Designing a minibinder against the Thoeris protein ThsB

The target was the Thoeris protein ThsB, a TIR-like domain-containing protein from Rhodobacterales.

Target sequence: MRRLFLSFQMEDKKQVDGVRLMKWNKNMDLEFYDESVRVAYKSTNADYIKRNIREKIRRCSATVCFLGGTTHQSEWVNWELQASREFGNDILLMGLANGPQRLKLPAAVADQTWWLWEPDRLAKFAE

Starting binder sequence: QMTPYEIHKKAYSVVQQANASKSVREAYELYQKAYDIYDNSRDIPGKEEGLEIAQKYVDEYKEKLKQ

This is the structural model for those sequences.
């Protein structure tokens, strides 16, 4: 059982929340920790926000990135993936069900393969 | 009797329809249906999270219907 950090663009949150419904299965309760929701501060101090998110990524052993059509343009997602690689987290890239067939990857993971979202793939990755 | 996974899968199918809908009213009704799937289910692992997620989008779409 692993703690998973979820990285995704906020415009995809509705689809990612739907994916969270499928994390439950009859044979094993998957424990996964959604750290993609940035700490809600009214502060504009990006360094403070980044330190908090970086600590959350460090506490996870793996990162899952959900890819939509514009995720590759998100500097914030790219930064989360850079931090994930820096800490040595395993990274799974999954394309959202209603996303385009061809996806561009964030620069931090441009050398990796992405997979279509499916519940069993996430469950296996969380083992 | 449906397994916990089958209940979550049923609710997820409804949520996918809601997310694909271009009608604010249709999406609202579909998220209400997802809520009802969980609300009418027995106490399964993840029921509380399912209710919370469904309620969140019921409230969001209810607000959009006022606009």
């Amino acid at each position: 059982m692993r703690r998973l950090f979820l990285s995704f663009q906020m415009e995809d949150k509705k689809q990612v929340d739907g994916v969270r419904l499928m994390k439950w299965n009859k044979n094993m309760d998957l424990e996964f920790y959604d750290e993609s929701v940035r700490v809600a501060y009214k502060s504009t101090n990006a360094d403070y926000i980044k330190r908090n998110i970086r600590e959350k990524i460090r506490r996870c052993s793996a990162t899952v990135c959900f890819l939509g059509g514009t995720t590759h343009q998100s500097e914030w997602v790219n930064w989360e993936l850079q931090a994930s690689r820096e800490f040595g987290n395993d990274i799974l890239l999954m394309g959202l069900a209603n996303g385009p067939q061809r996806l561009k990857l964030p620069a931090a993971v441009a050398d990796q393969t992405w997979w279509l979202w499916e519940p069993d793939r996430l469950a296996k990755f969380a083992e | 009797q449906m397994t916990p996974y089958e209940i979550h899968k049923k609710a997820y199918s409804v949520v996918q329809q809601a997310n694909a809908s271009k009608s604010v009213r249709e999406a609202y009704e579909l998220y209400q249906k997802a809520y009802d799937i969980y609300d009418n289910s027995r106490d399964i692992p993840g029921k509380e999270e399912g209710l919370e997620i469904a309620q969140k989008y019921v409230d969001e779409y209810k607000e959009k219907l006022k606009q």

All structures and outcomes described here were predicted by computation, and none was tested in the laboratory.

Mutant 1. G46Y+I53L changed a binder loop glycine that grazed target W24 and a helix 3 isoleucine that rested on target R20 and L21. The pair was flagged for a large predicted loss of affinity, so the starting design was retained. No reliable binding arrangement emerged. The loop may have needed glycine's flexibility, or the helix isoleucine's shape.

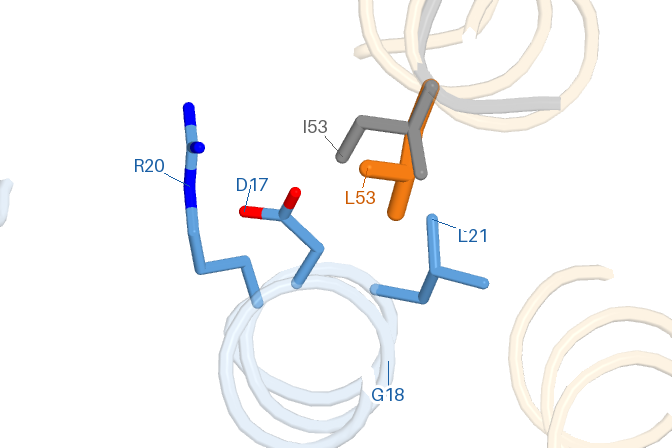
I53L overlaid on the earlier design's pose near target D17, R20 and L21, with the old side chain gray, the new one orange and target residues blue. The close-ups each come from a single predicted structure, whose polar contacts are dashed; only those that persist from model to model count as bonds in the text.

Mutant 2. Y12F+Y38F removed the hydroxyls of two binder tyrosines. Y12, in helix 1, lay against target G18 and M22 and hydrogen-bonded to target W117, while Y38, in helix 2, leaned on target L21. Predicted affinity, with the starting design as reference, decreased sharply. The mutant could not be placed with confidence. Since both rings remained, at least one hydroxyl probably mattered to the interface or the fold.

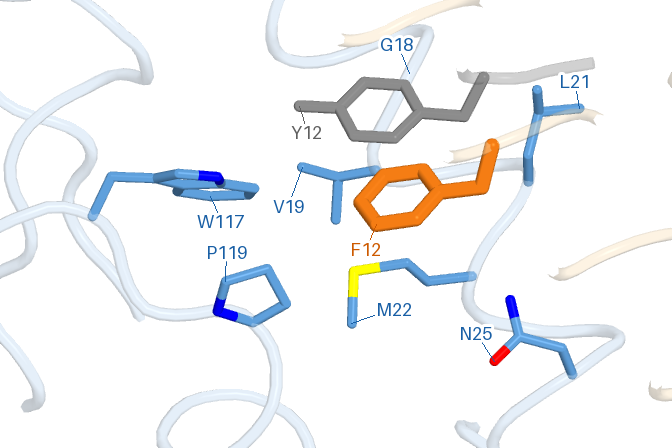
Y12F among target residues including G18, L21, M22 and W117.

Mutant 3. K9F+E49D replaced a helix 1 lysine that brushed target M22 and shortened a helix 3 glutamate that formed salt bridges with target R20 and K23 and a hydrogen bond to target W24. In this mutant, interaction was predicted to be strongly disfavoured. Its position on the target was uncertain. Aspartate kept the charge but may have been too short to reach the same partners.

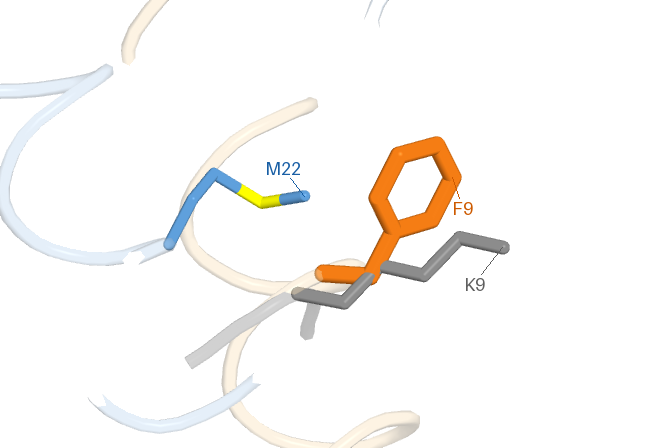
K9F beside target M22.

Mutant 4. K9Q+Q16E altered two peripheral residues of helix 1, where K9 lightly touched target M22 and Q16 target A97. The prediction flagged an affinity gain, and this became the best design so far. Q9 grazed target N25, and E16 target A97, N98 and W117. Elsewhere, binder Y5 gained a backbone hydrogen bond to target N25, and binder V15 and A20 settled against target L21 and N98, respectively. Target K14 lost its salt bridge with binder E60, its packing with binder Y61 and its proximity to the like-charged binder K64. The benefit may have come from this resettling of the interface.

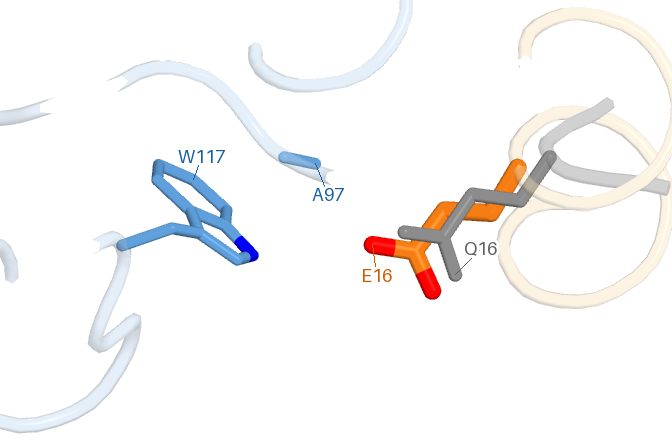
Q16E beside target A97 and W117.

Mutant 5. R42K+P45E changed the binder loop, where R42 had no lasting target contact and P45 lay against target W24. Modelled affinity increased relative to the best design so far, and both mutations were carried forward. K42 also made no lasting contact, and E45 still lay against target W24, so the contacts did not explain the gain.

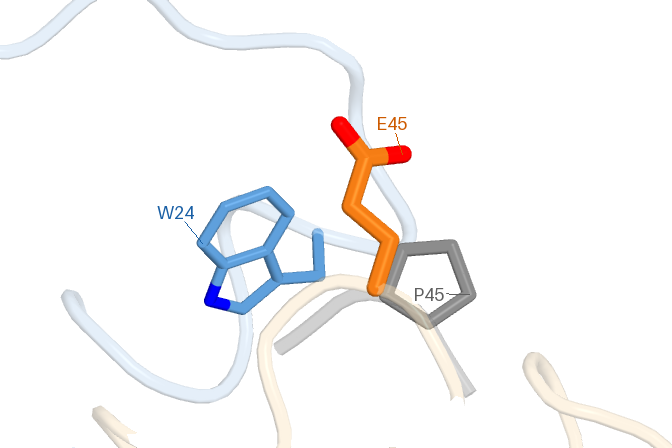
P45E beside target W24.

Mutant 6. Y31F+E45G took the hydroxyl from a helix 2 tyrosine that skimmed target K14 and removed the loop side chain resting on target W24. Interaction was expected to be strongly disfavoured, and neither mutation was kept. No dependable complex was obtained. Glycine would have left little to meet the tryptophan ring and might have loosened the loop, although Y31F could also have contributed.

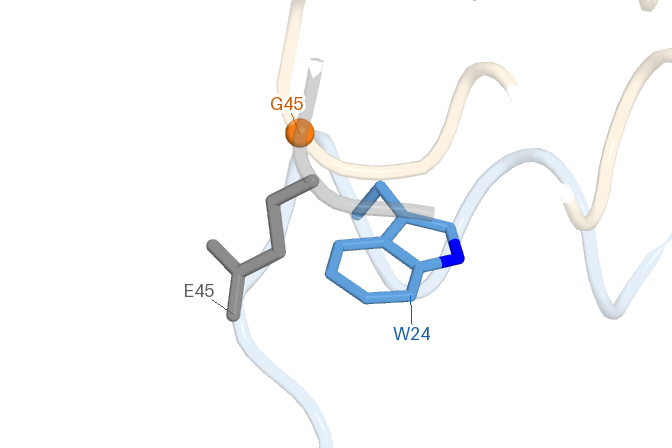
E45G beside target W24.

Mutant 7. E45I+E49Q neutralised two binder glutamates. E45 touched target W24, while E49 hydrogen-bonded to that tryptophan and paired with target R20 and K23. The mutations were flagged for a large loss of computed affinity and were dropped. The binding mode was unresolved. Glutamine can hydrogen-bond but cannot form salt bridges, making the lost charge at position 49 a plausible cause.

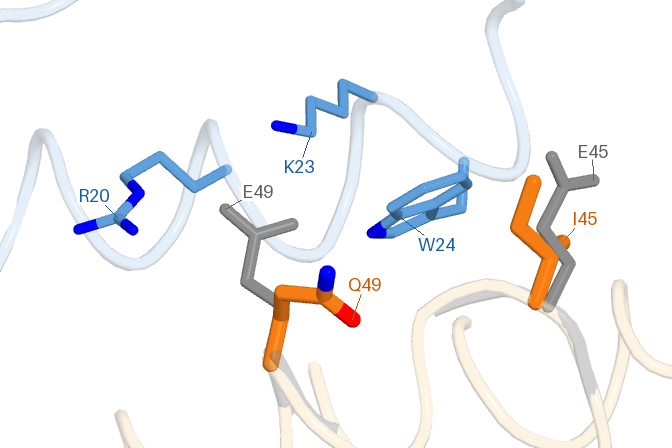
E45I+E49Q overlaid on the earlier design's pose near target R20, K23 and W24.

Mutant 8. Y12L+E16K replaced the helix 1 ring covering target G18 and M22 and reversed a charge at the fringe of target A97, N98 and W117. Predicted affinity fell far below that of the best design so far. The mutant had no well-defined placement. A helical glycine such as target G18 leaves a shallow surface, which a flat ring may have covered better than leucine could.

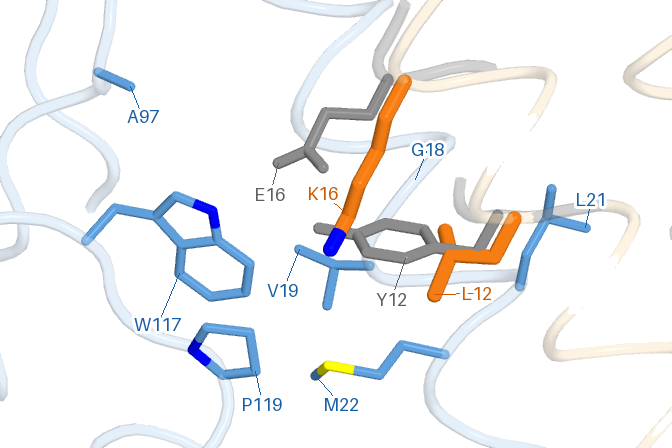
Y12L+E16K among target residues including G18, M22, A97 and W117.

Mutant 9. E16R+I53L changed the same peripheral glutamate near target A97, together with the helix 3 isoleucine on target R20 and L21. Binding was predicted to be heavily disfavoured, and the mutant was discarded. R16 packed against target A97, and L53 against target D17 and L21 but no longer R20. Binder N19 also gained contact with target Q15. Leucine branches farther from the backbone than isoleucine and perhaps fitted less well, but the charge reversal offered another explanation.

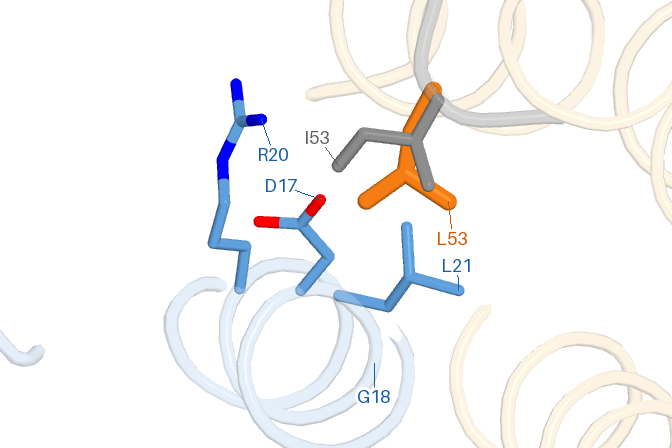
I53L among target D17, G18, R20 and L21.

Mutant 10. Y5S+E45P shrank a helix 1 tyrosine that met target N25 through packing and a backbone hydrogen bond, and restored proline at the loop position touching target W24. The flag was for a predicted affinity loss, milder than the earlier ones, and the pair was not retained. S5 hydrogen-bonded to target N25 without packing against it, while P45 maintained contact with target W24. Losing either the ring or the loop glutamate could have been responsible.

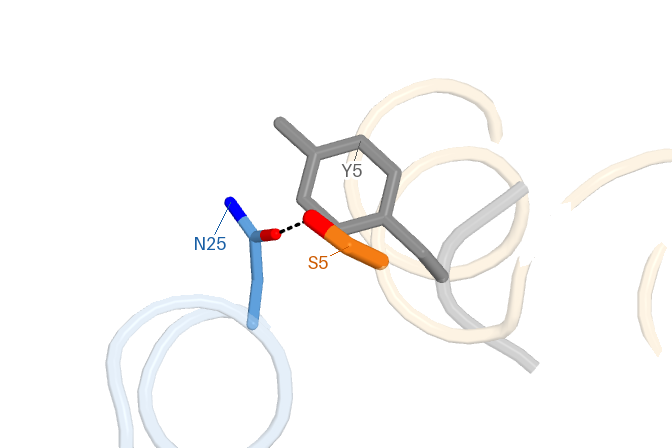
Y5S beside target N25.

Mutant 11. Y38F+I53T altered binder residues in helices 2 and 3 that both met target L21, with I53 also reaching target R20. Computed affinity decreased greatly against the best design so far. No trustworthy arrangement was found. The smaller, polar threonine probably made a poorer neighbour for the target leucine, although the Y38 hydroxyl, also absent in mutant 2, might have mattered too.

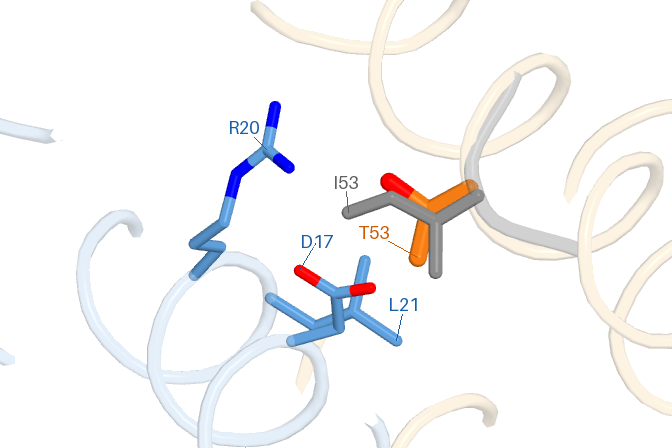
I53T overlaid on the earlier design's pose near target D17, R20 and L21.

Mutant 12. E45Q+I53L removed the loop charge next to target W24 and replaced the isoleucine lying on target R20 and L21. Under these mutations, modelled interaction was strongly disfavoured, and neither was adopted. Q45 still met target W24, and L53 met target D17, R20 and L21, so the contacts gave no clear explanation. I53L had now accompanied large losses with three different partners, which suggested a preference for isoleucine without isolating it.

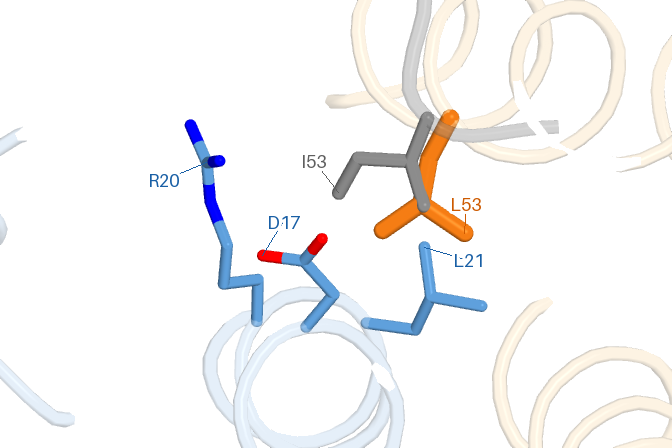
I53L beside target D17, R20 and L21.

Mutant 13. E16L+Y31W introduced more hydrophobic residues at two marginal binder sites: E16 brushed target A97, N98 and W117, and Y31 brushed target K14. A large predicted affinity loss was flagged, leaving the best design so far unchanged. The complex was too uncertain to interpret, and the faint original contacts did not account for the result. Tryptophan may have crowded the binder's own helices.

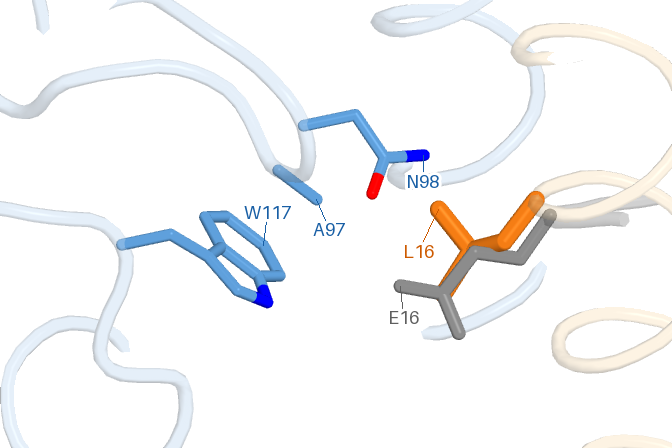
E16L beside target A97, N98 and W117.

Mutant 14. Y5W+E49L enlarged the helix 1 ring on target N25 and replaced the glutamate that engaged target R20, K23 and W24. Expected affinity, compared with the best design so far, dropped steeply. W5 only skimmed target W24 and N25, and L49 retained just a faint contact with target R20. Leucine could supply neither the salt bridges nor the hydrogen bond, which probably accounted for part of the loss.

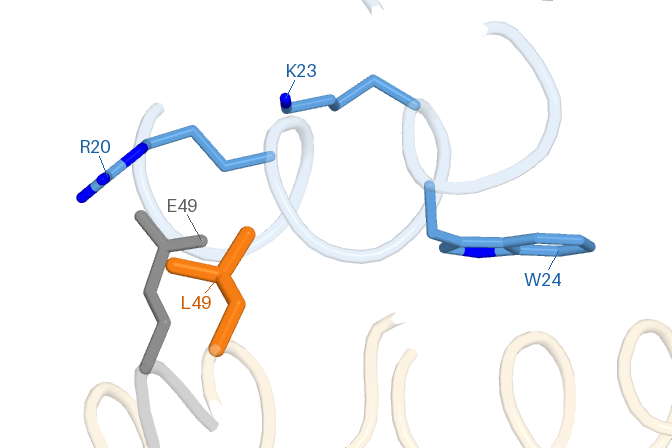
E49L beside target R20, K23 and W24.

Mutant 15. V15H+K56E changed a helix 1 valine resting on target L21 and a helix 3 lysine that formed a salt bridge with target D17 but sat near the like-charged target K13. Interaction was predicted to be favoured, and this became the best design so far. H15 packed against target D17 and L21 and hydrogen-bonded to the backbone of target K14. E56 paired with target K13 but lay close to target D17. Because position 56 merely exchanged its attracting and repelling partners, histidine's added contacts offered a plausible explanation, though neither mutation was tried alone.

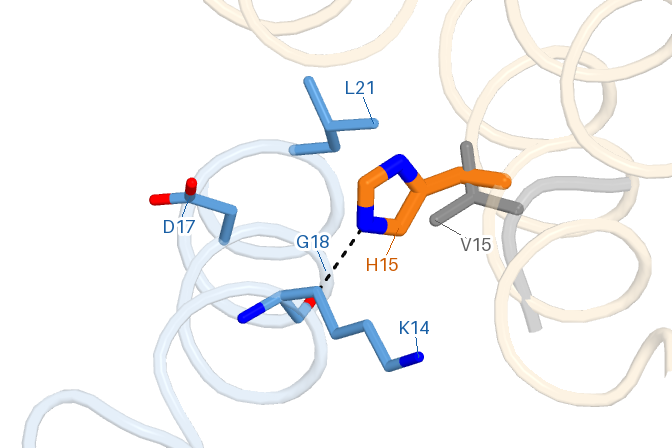
V15H among target K14, D17, G18 and L21.

Mutant 16. H8Q+Y12K replaced two helix 1 rings, H8 against target W24 and Y12 against target G18 and M22. The prediction flagged a large affinity loss, and the mutant was set aside. Neither new residue held a persistent target contact. Hydrogen bonds also vanished between binder Y5 and target N25, binder E49 and target W24, and binder Y57 and the target K14 backbone. One or both rings apparently helped to seat the wider interface.

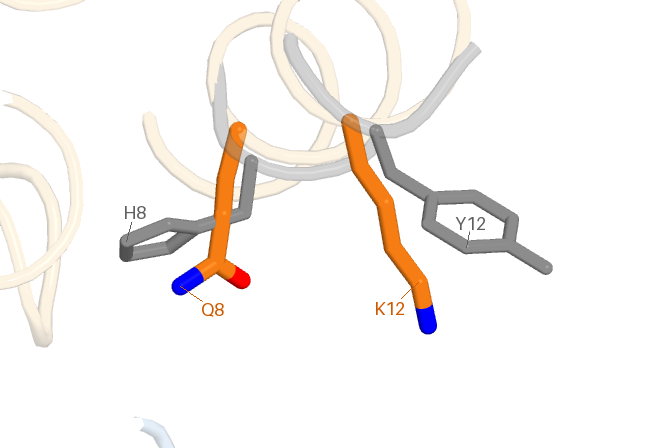
H8Q+Y12K with the earlier binder overlaid on the new pose.

Mutant 17. Y12L+Y38W exchanged the tyrosine on target G18 and M22 for leucine, and the helix 2 tyrosine on target L21 for tryptophan. Predicted affinity was much lower than for the best design so far. L12 touched target G18 and L21 but not M22, W38 stayed on target L21, and binder Y61 regained contact with target K14. The backbone hydrogen bonds linking binder Y5 to target N25 and binder Y57 to target K14 were lost. The reshaped side chains may have preserved local packing while displacing polar contacts farther away.

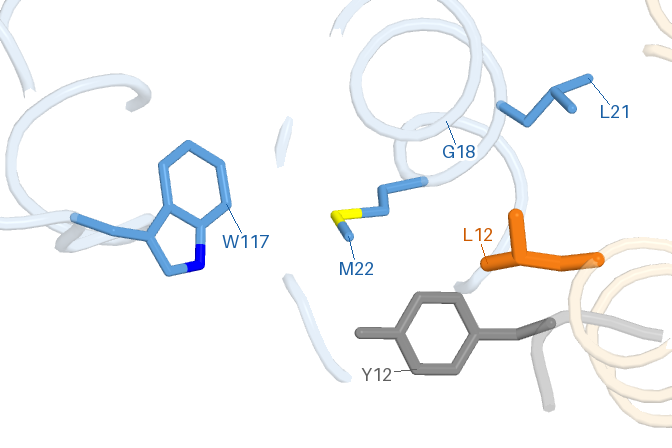
Y12L among target G18, L21, M22 and W117.

Mutant 18. H15Q+E45W replaced the binder histidine that engaged target K14, D17 and L21, and the loop glutamate on target W24. Interaction was computed to be strongly disfavoured, and both mutations were rejected. No convincing placement emerged. Glutamine may have lacked the packing surface of histidine's ring, or tryptophan may have been too bulky for the loop.

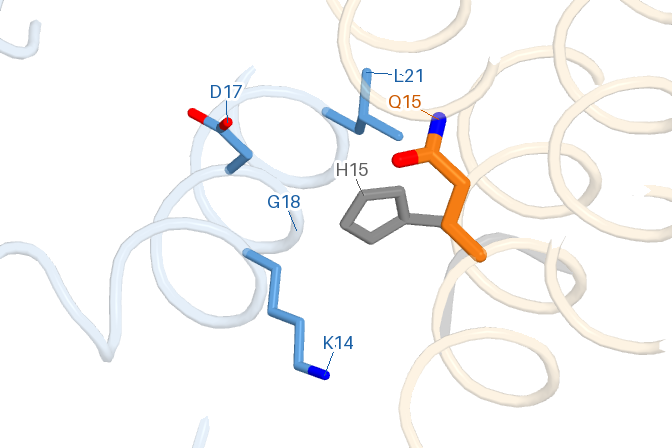
H15Q overlaid on the earlier design's pose near target K14, D17, G18 and L21.

The best design overall was mutant 15, which carried K9Q+V15H+Q16E+R42K+P45E+K56E relative to the start. It was predicted to bind far better than the starting design, with a confidently modelled interface.

Final binder sequence: QMTPYEIHQKAYSVHEQANASKSVREAYELYQKAYDIYDNSKDIEGKEEGLEIAQEYVDEYKEKLKQ

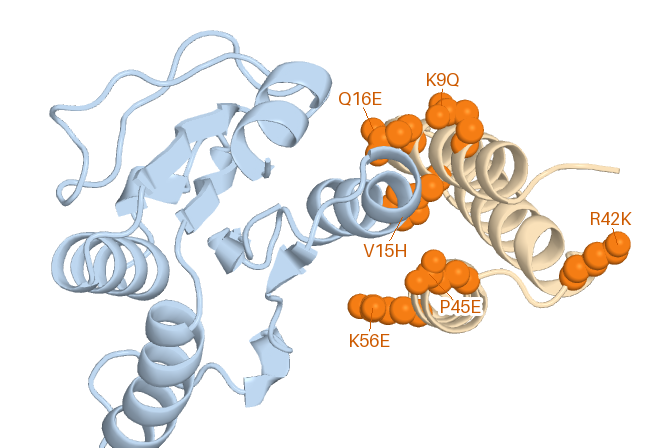
The whole final complex, with the target pale blue, the binder pale orange and side chains that differ from the start as orange spheres.

The predictions favoured a binder that covered the helical stretch of the target from K13 to N25. In binder helix 1, they favoured rings: Y5 on target N25, H8 on target W24, Y12 over target G18 and M22, and H15 against target D17 and L21. Binder H15, N19 and Y57 hydrogen-bonded to the target K14 backbone, with Y57 also bonding to target D17. Around target L21, the preferred binder residues were tyrosine at 38 and isoleucine at 53. Glutamate was favoured at binder position 49, where it reached target R20, K23 and W24, and the best design also carried it at 45, against target W24, and at 56, facing target K13.

The predictions argued against replacing binder Y12, Y38 or I53, even with similar residues, against shortening or neutralising E49, and against giving up the glutamates at 16 and 45. Because every mutant combined two mutations, these preferences remained inferences, best supported where different substitutions at one position repeatedly accompanied a predicted loss.